Designing a minibinder against Caloramator thioredoxin

The target is thioredoxin from Caloramator: MDLTKALSFEEYLNDLTEEQKNVYFNFYNNIFLDEDNITFIEKIQETVNLIVFSEGYCPDCLVTLPILKRIMEINKKINGYLFKRNGNEKMLLDMVGEARIPTILLFDKDFQPRSFYIEFPKEFKEKLTDLKDDEKKQYILKFREGKYVKLIEKEIIELLKDLAS

The starting binder is: MLIVIRGPELKAYIDKRGIELHKTPDFDLDVDDDDLDENGNYYSGDFDEDGFSEKEEKILDKILEYVEENKDEIEIEVYEIN

In silico complex, binder last:
């Protein structure tokens, strides 16, 4: 795993188009994390290392990453290593067995893998599998509109809680 | 197996679960507009399906036409998935 090619979160954001930045920051500016989650994040004492695969053309990434950024801002012990999927497909496949994005991999201070988020929150995926094709399309459109940002927050907090166990 | 196709107007990720297609906004791949999202991209929704649907096969055919017409500008990478 070669992290020397990783982007910081700020470098990743600087590479977005103006349209993509507008979408990202519209979500970012309207995120208000639950107070219980803020308290939990503040209490994390061990270094957390996140490896993130994301692309600006991916609407699921543009709704997910703002929430991740808000969480990271609460505690500087949470480090992010961002990769575009383009040119990093082998690394992504080697790590999780599929090339879906956004993908968030959580590692401890020694870079031992602990937990991961692939594409959608688990609760969202479970509902999606029960839907008919046209219902799936509408459900995904609502996700991309930010209707399920609380599920995204919940899932990322669950990643962090797995480290504490 | 993951197949990654990269061209100047189109990128595609193809595996056993489906097709992910991203194209420039002004490029017309000649597929049914109802199959594309608001930005003109296609994402497979086949979490429960075995193999490619008839719709996915049509999209794949258009991707392959694009590849043949533009082969000097196309990169194709194939990755084995265990």
């Amino acid at each position: 795993m070669d992290l020397t090619k990783a982007l910081s979160f700020e470098e990743y954001l600087n590479d977005l188009t103006e349209e993509q930045k507008n979408v990202y920051f519209n979500f970012y500016n309207n995120i208000f994390l639950d107070e219980d989650n803020i308290t939990f994040i503040e209490k994390i004492q061990e270094t957390v290392n996140l490896i993130v695969f994301s692309e600006g053309y991916c609407p699921d990434c543009l709704v997910t990453l703002p929430i991740l950024k808000r969480i990271m801002e609460i505690n500087k012990k949470i480090n992010g290593y961002l990769f575009k999927r383009n040119g990093n497909e082998k690394m992504l496949l080697d790590m999780v067995g599929e090339a879906r994005i956004p993908t968030i991999l959580l590692f401890d201070k020694d870079f031992q893998p602990r937990s991961f988020y692939i594409e959608f929150p688990k609760e969202f995926k479970e509902k999606l599998t029960d839907l008919k094709d046209d219902e799936k399309k509408q459900y995904i459109l609502k996700f991309r509109e930010g209707k399920y940002v609380k599920l995204i927050e919940k899932e990322i907090i669950e990643l962090l809680k797995d480290l504490a166990s | 197996m993951l197949i990654v196709i990269r061209g100047p107007e189109l990128k595609a990720y193809i595996d056993k679960r489906g097709i992910e297609l991203h194209k420039t906004p002004d490029f017309d791949l000649d597929v049914d507009d109802d199959d594309l999202d608001e930005n003109g991209n296609y994402y497979s929704g086949d979490f429960d399906e075995d193999g490619f649907s008839e719709k996915e096969e049509k999209i794949l055919d258009k991707i392959l036409e694009y590849v043949e017409e533009n082969k000097d500008e196309i990169e194709i990478e194939v990755y084995e998935i265990n």

All structures here are computed, and every binding outcome is a prediction drawn from them rather than a measurement.

Problem. Binder residue Leu2 packs against target Leu93, Glu20 forms a salt bridge with target Arg85, and Tyr79 rests on target Glu89, Lys90 and Leu93. What follows from Leu2Met, Glu20Asp and Tyr79Asp?

Solution. Predicted binding is greatly reduced, and no reliable complex emerges. Trading an aromatic ring for a carboxylate beside target Leu93 and Glu89 plausibly costs packing and adds repulsion.

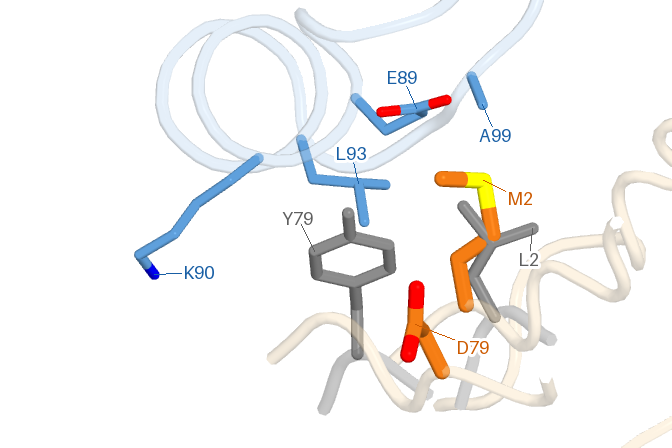
Leu2Met and Tyr79Asp near target Glu89, Lys90 and Leu93, with old side chains gray, new ones orange and target residues blue. Each close-up shows one of several predicted models, with close polar atoms joined by dashes; a bond that most other predictions lack is treated as absent in the text.

Problem. Arg6 hydrogen-bonds to target Asn86 and pairs with target Glu89, Asp15 pairs with target Arg100, and Tyr43 grazes target Tyr57, Cys58, Pro59 and Arg144. How do Arg6Phe, Asp15Gly and Tyr43Glu fare?

Solution. The set is predicted to be harmful, leaving the binder's placement uncertain. Losing both salt bridges is a likely cause.

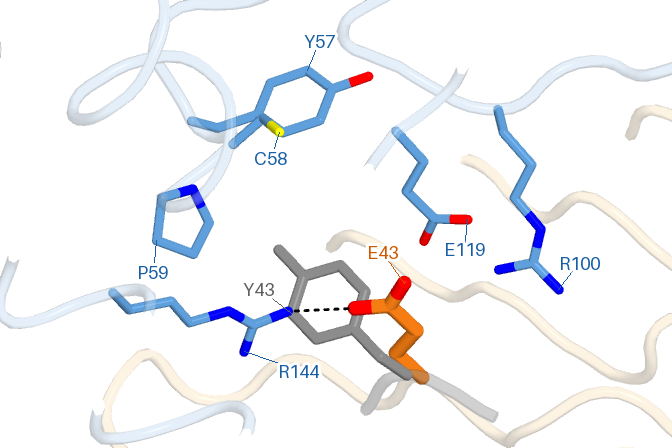
Tyr43Glu with target Tyr57, Cys58, Pro59 and Arg144.

Problem. Arg6 and Glu20 pair with target Glu89 and Arg85, Tyr43 makes only glancing contact, and Glu49 has no steady partner. What about Arg6Tyr, Glu20Tyr, Tyr43Gly and Glu49Asp?

Solution. Predicted binding is reduced. Tyr6 hydrogen-bonds to target Glu89 and Tyr20 packs on target Arg100, while Gly43 and Asp49 make no lasting contact. The neutral rings seem not to compensate for the lost charge pairs.

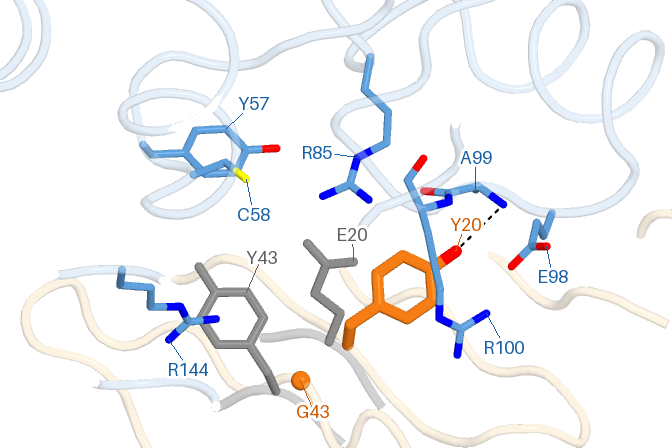
Glu20Tyr and Tyr43Gly with target Tyr57, Arg85 and Arg100.

Problem. The next candidate carries Asp15Ala, Glu20Ile, Asp37Asn and Tyr79Trp. Asp15 and Glu20 pair with target Arg100 and Arg85, Asp37 has no steady contact, and Tyr79 lies against the target's Leu93 helix. What happens?

Solution. Predicted binding is sharply reduced, with no dependable binding geometry. Nonpolar side chains cannot balance the two arginines, and tryptophan may be too bulky.

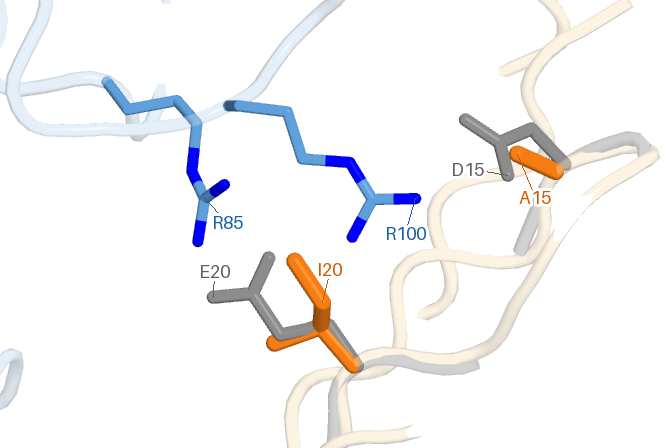
Glu20Ile and Asp15Ala, overlaid on the parent pose, with target Arg85 and Arg100.

Problem. His22 packs on target Tyr57, Thr24 has no steady partner, Gly45 brushes target Lys136, and Phe47 packs on target Leu128. What do His22Asn, Thr24Ser, Gly45Ile and Phe47Tyr do?

Solution. They are predicted to be very harmful, and the complex becomes uncertain. Isoleucine might crowd a space that glycine leaves open, but the contacts single out no cause.

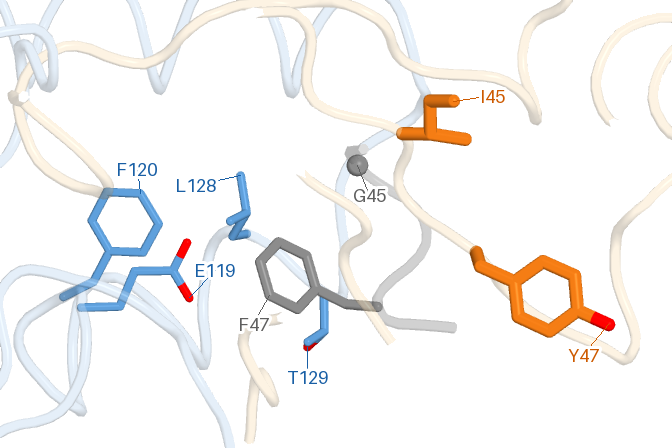
Phe47Tyr and Gly45Ile, overlaid on the parent pose, with target Phe120 and Leu128.

Problem. Val4 lightly touches target Glu89, Gly18 skims target Arg100, and Tyr79 packs on target Glu89, Lys90 and Leu93. How does a candidate with Val4Asp, Gly18Trp and Tyr79Phe compare?

Solution. Its predicted binding is much reduced, without a credible docking arrangement. Asp4 may repel target Glu89 and Trp18 may not fit, so the missing tyrosine hydroxyl need not be responsible.

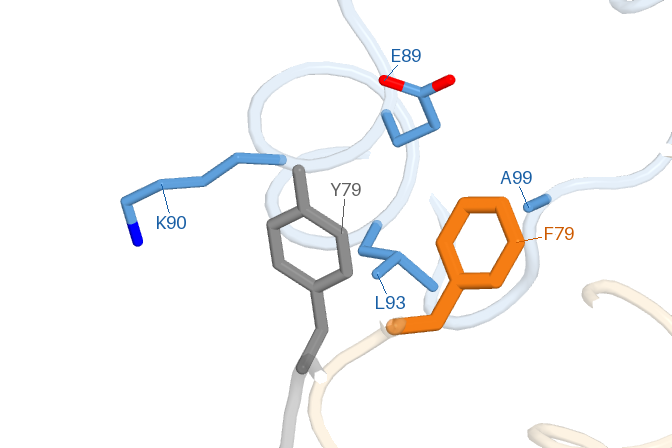
Tyr79Phe, overlaid on the parent pose, with target Glu89, Lys90 and Leu93.

Problem. Lys11 just reaches target Asn86, His22 packs on target Tyr57, and Gly40 and Ser44 lack steady contacts. What comes of Lys11Ile, His22Lys, Gly40Asp and Ser44Glu?

Solution. Predicted binding is improved, and this candidate becomes the parent sequence. Ile11 packs on target Asn86, Lys22 still meets target Tyr57, and Asp40 stays free. Glu44 forms a salt bridge with target Arg144, despite nearby target Asp60 and Glu119. Elsewhere, binder Asp35 pairs with target Lys137, and binder Tyr42 settles on target Tyr57 and Pro59. The broader interface probably explains the gain.

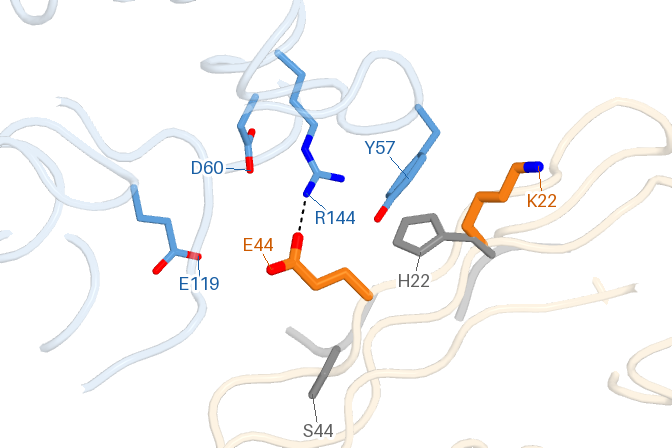
Ser44Glu and His22Lys, with the old binder overlaid on the new pose, near target Tyr57, Asp60, Glu119 and Arg144.

Problem. Tyr13 packs on target Arg85 and Glu89 and hydrogen-bonds to the latter, Asp15 pairs with target Arg100, and Lys22 leans on target Tyr57. What is the effect of Tyr13Arg, Asp15Glu and Lys22Arg?

Solution. The trio is predicted to be strongly harmful, and no trustworthy pose results. Arg13 would bring positive charge beside target Arg85, and the other two substitutions may disturb the fit despite conserving charge.

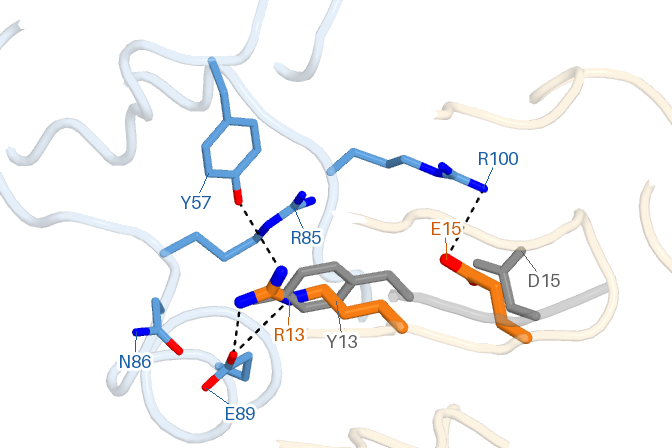
Tyr13Arg and Asp15Glu with target Arg85, Glu89 and Arg100.

Problem. Lys22 and Tyr42 both pack on target Tyr57, and Tyr42 also covers target Pro59. Where do Lys22Ala and Tyr42Leu lead?

Solution. Predicted binding is reduced. Ala22 still touches target Tyr57, but Leu42 makes no steady contact, the binder shifts, and Glu44 loses its bridge to target Arg144. A flat aromatic face may suit the target's tyrosine and proline rings better than leucine does.

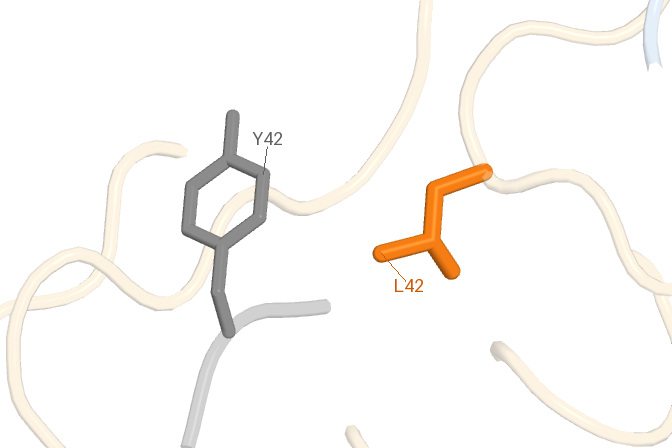
Tyr42Leu, with the old binder overlaid on the new pose and no target residue near enough to draw.

Problem. Pro25 and Leu64 have no regular contact with the target, while Ile81 packs on target Leu93. What should we expect from Pro25Asp, Leu64Glu and Ile81Val?

Solution. These are predicted to be helpful, and all three enter the parent sequence. Asp25 and Glu64 stay off the interface, and Val81 only grazes target Leu93 and Gly97. The contacts do not explain this gain.

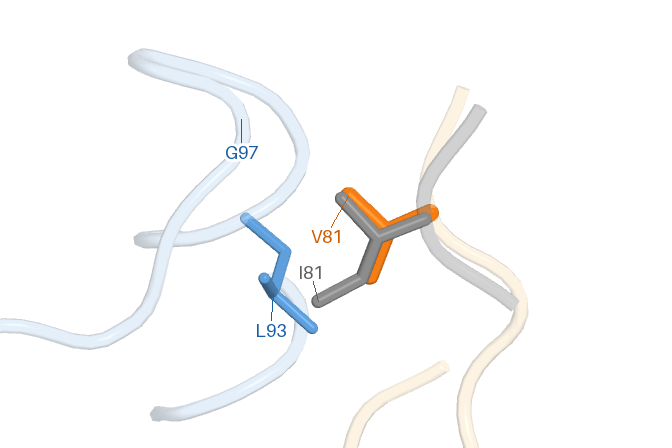
Ile81Val with target Leu93 and Gly97.

Problem. Tyr13 engages target Arg85 and Glu89, Lys22 packs on target Tyr57, Leu36 has no steady partner, and Glu77 sits near the like-charged target Glu89. How do Tyr13Met, Lys22Gly, Leu36Ile and Glu77Val fare?

Solution. Predicted binding is greatly reduced. Met13 keeps only target Arg85, Gly22 scarcely reaches target Tyr57, and Ile36 and Val77 make no steady contact. The binder shifts, and its Phe47 leaves target Phe120. The lost packing and hydrogen bond apparently outweigh any relief from repulsion.

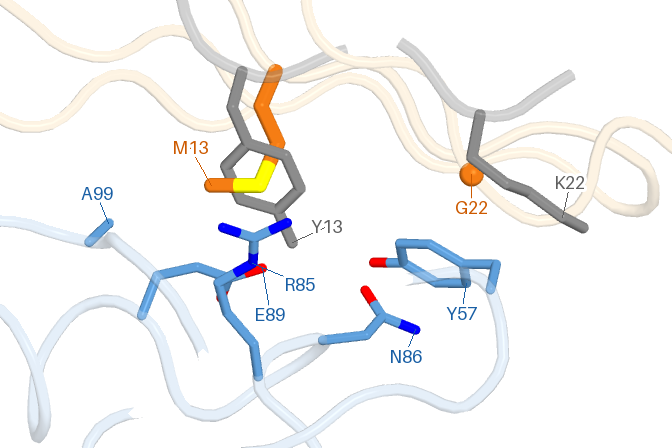
Tyr13Met and Lys22Gly with target Tyr57, Arg85 and Glu89.

Problem. Arg17 packs against target Arg100, despite their shared charge, and pairs with target Glu119. Phe47 now rests on target Phe120 and Ile140, and Glu49 is unpartnered. What do Arg17Gln, Phe47Leu and Glu49Arg bring?

Solution. The combination is predicted to be very harmful, with no convincing complex. Glutamine cannot form the salt bridge, and leucine may fill the hydrophobic patch less well.

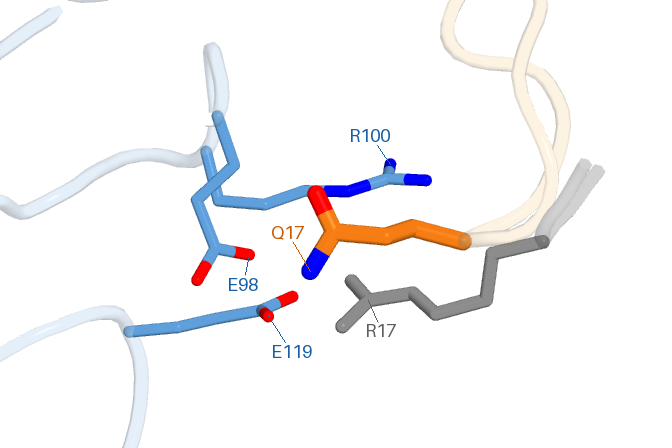
Arg17Gln, overlaid on the parent pose, with target Arg100 and Glu119.

Problem. Leu2 packs on target Leu93, Arg6 engages target Asn86 and Glu89, Glu20 pairs with target Arg85, and Glu49 is free. What follows from Leu2Glu, Arg6Met, Glu20Asp and Glu49Arg?

Solution. Predicted binding is steeply reduced, and the pose is unresolved. Likely costs are a charge placed against leucine, a lost salt bridge, and an aspartate with too little reach.

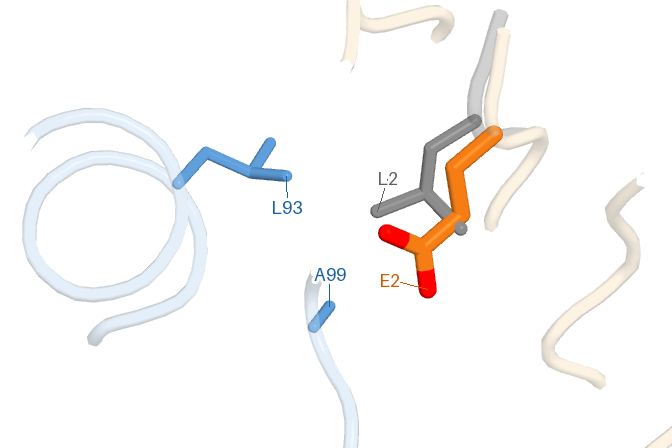
Leu2Glu, overlaid on the parent pose, with target Leu93 and Ala99.

Problem. Asp26 has no steady contact, and Asp46 only brushes target Lys136. What happens with Asp26Asn and Asp46Trp?

Solution. Predicted binding is improved, giving a new parent sequence. Asn26 stays clear of the target. Trp46 packs on target Leu128, Lys136 and Ile140, while binder Phe47 gives up target Phe120 and Ile140. The large indole probably covers this mostly nonpolar surface better, though it is not tested alone.

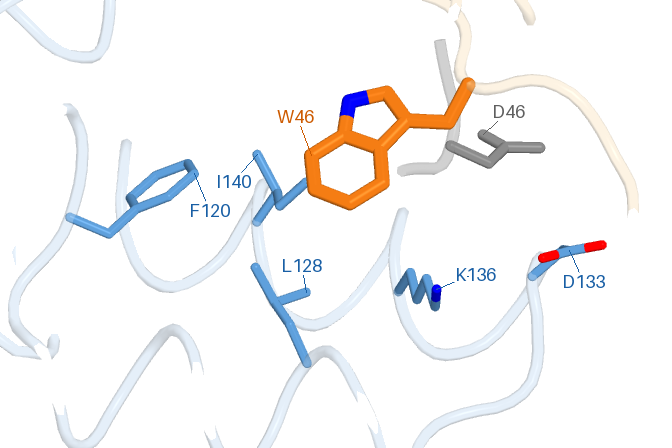
Asp46Trp with target Phe120, Leu128, Lys136 and Ile140.

Problem. Val4 packs on target Glu89, Arg6 engages target Asn86 and Glu89, Asp15 pairs with target Arg100, and Val81 skims target Leu93 and Gly97. How do Val4Thr, Arg6Lys, Asp15Glu and Val81Ile compare with the parent sequence?

Solution. They are predicted to be strongly harmful, and the binder finds no reliable placement. Every charge is preserved, which suggests that side-chain length and hydrogen-bond geometry also matter.

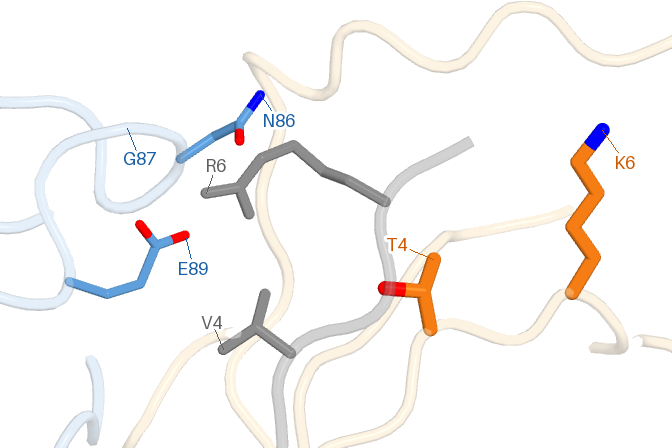
Arg6Lys and Val4Thr, overlaid on the parent pose, with target Asn86 and Glu89.

The best design carries Lys11Ile, His22Lys, Pro25Asp, Asp26Asn, Gly40Asp, Ser44Glu, Asp46Trp, Leu64Glu and Ile81Val. Its interface is modelled with confidence, and its predicted binding is greatly improved over the start.

Its sequence is: MLIVIRGPELIAYIDKRGIELKKTDNFDLDVDDDDLDENDNYYEGWFDEDGFSEKEEKILDKIEEYVEENKDEIEIEVYEVN

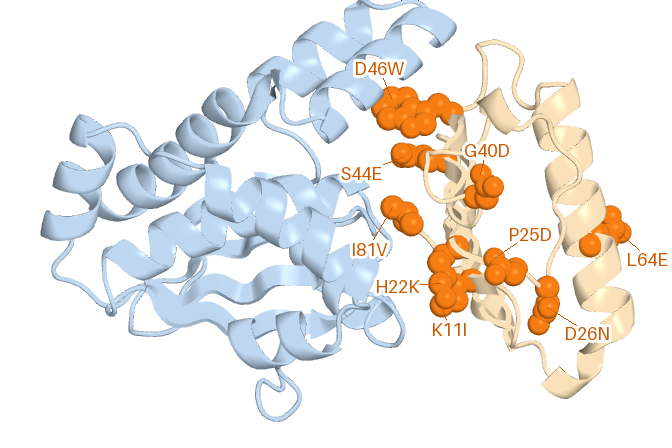
The whole final complex, with the target pale blue, the binder pale orange and side chains that differ from the start as orange spheres.

What does this target want? The predictions favor complementary charges of the right shape: binder Arg6 for target Glu89, Asp15 for Arg100, Arg17 for Glu119, Glu20 for Arg85, Asp35 for Lys137 and Glu44 for Arg144.

They also favor aromatic rings, with binder Tyr13 on target Arg85 and Glu89, Tyr79 on the Leu93 helix, Tyr42 on Tyr57 and Pro59, and Trp46 on Leu128, Lys136 and Ile140. Binder Leu2, Val4, Ile11 and Lys22 add aliphatic packing around these.

The predictions argue against removing salt bridges, shrinking these rings, placing acids beside target Leu93, or assuming that a conservative substitution is harmless. Since every candidate changes several residues, each preference remains an inference.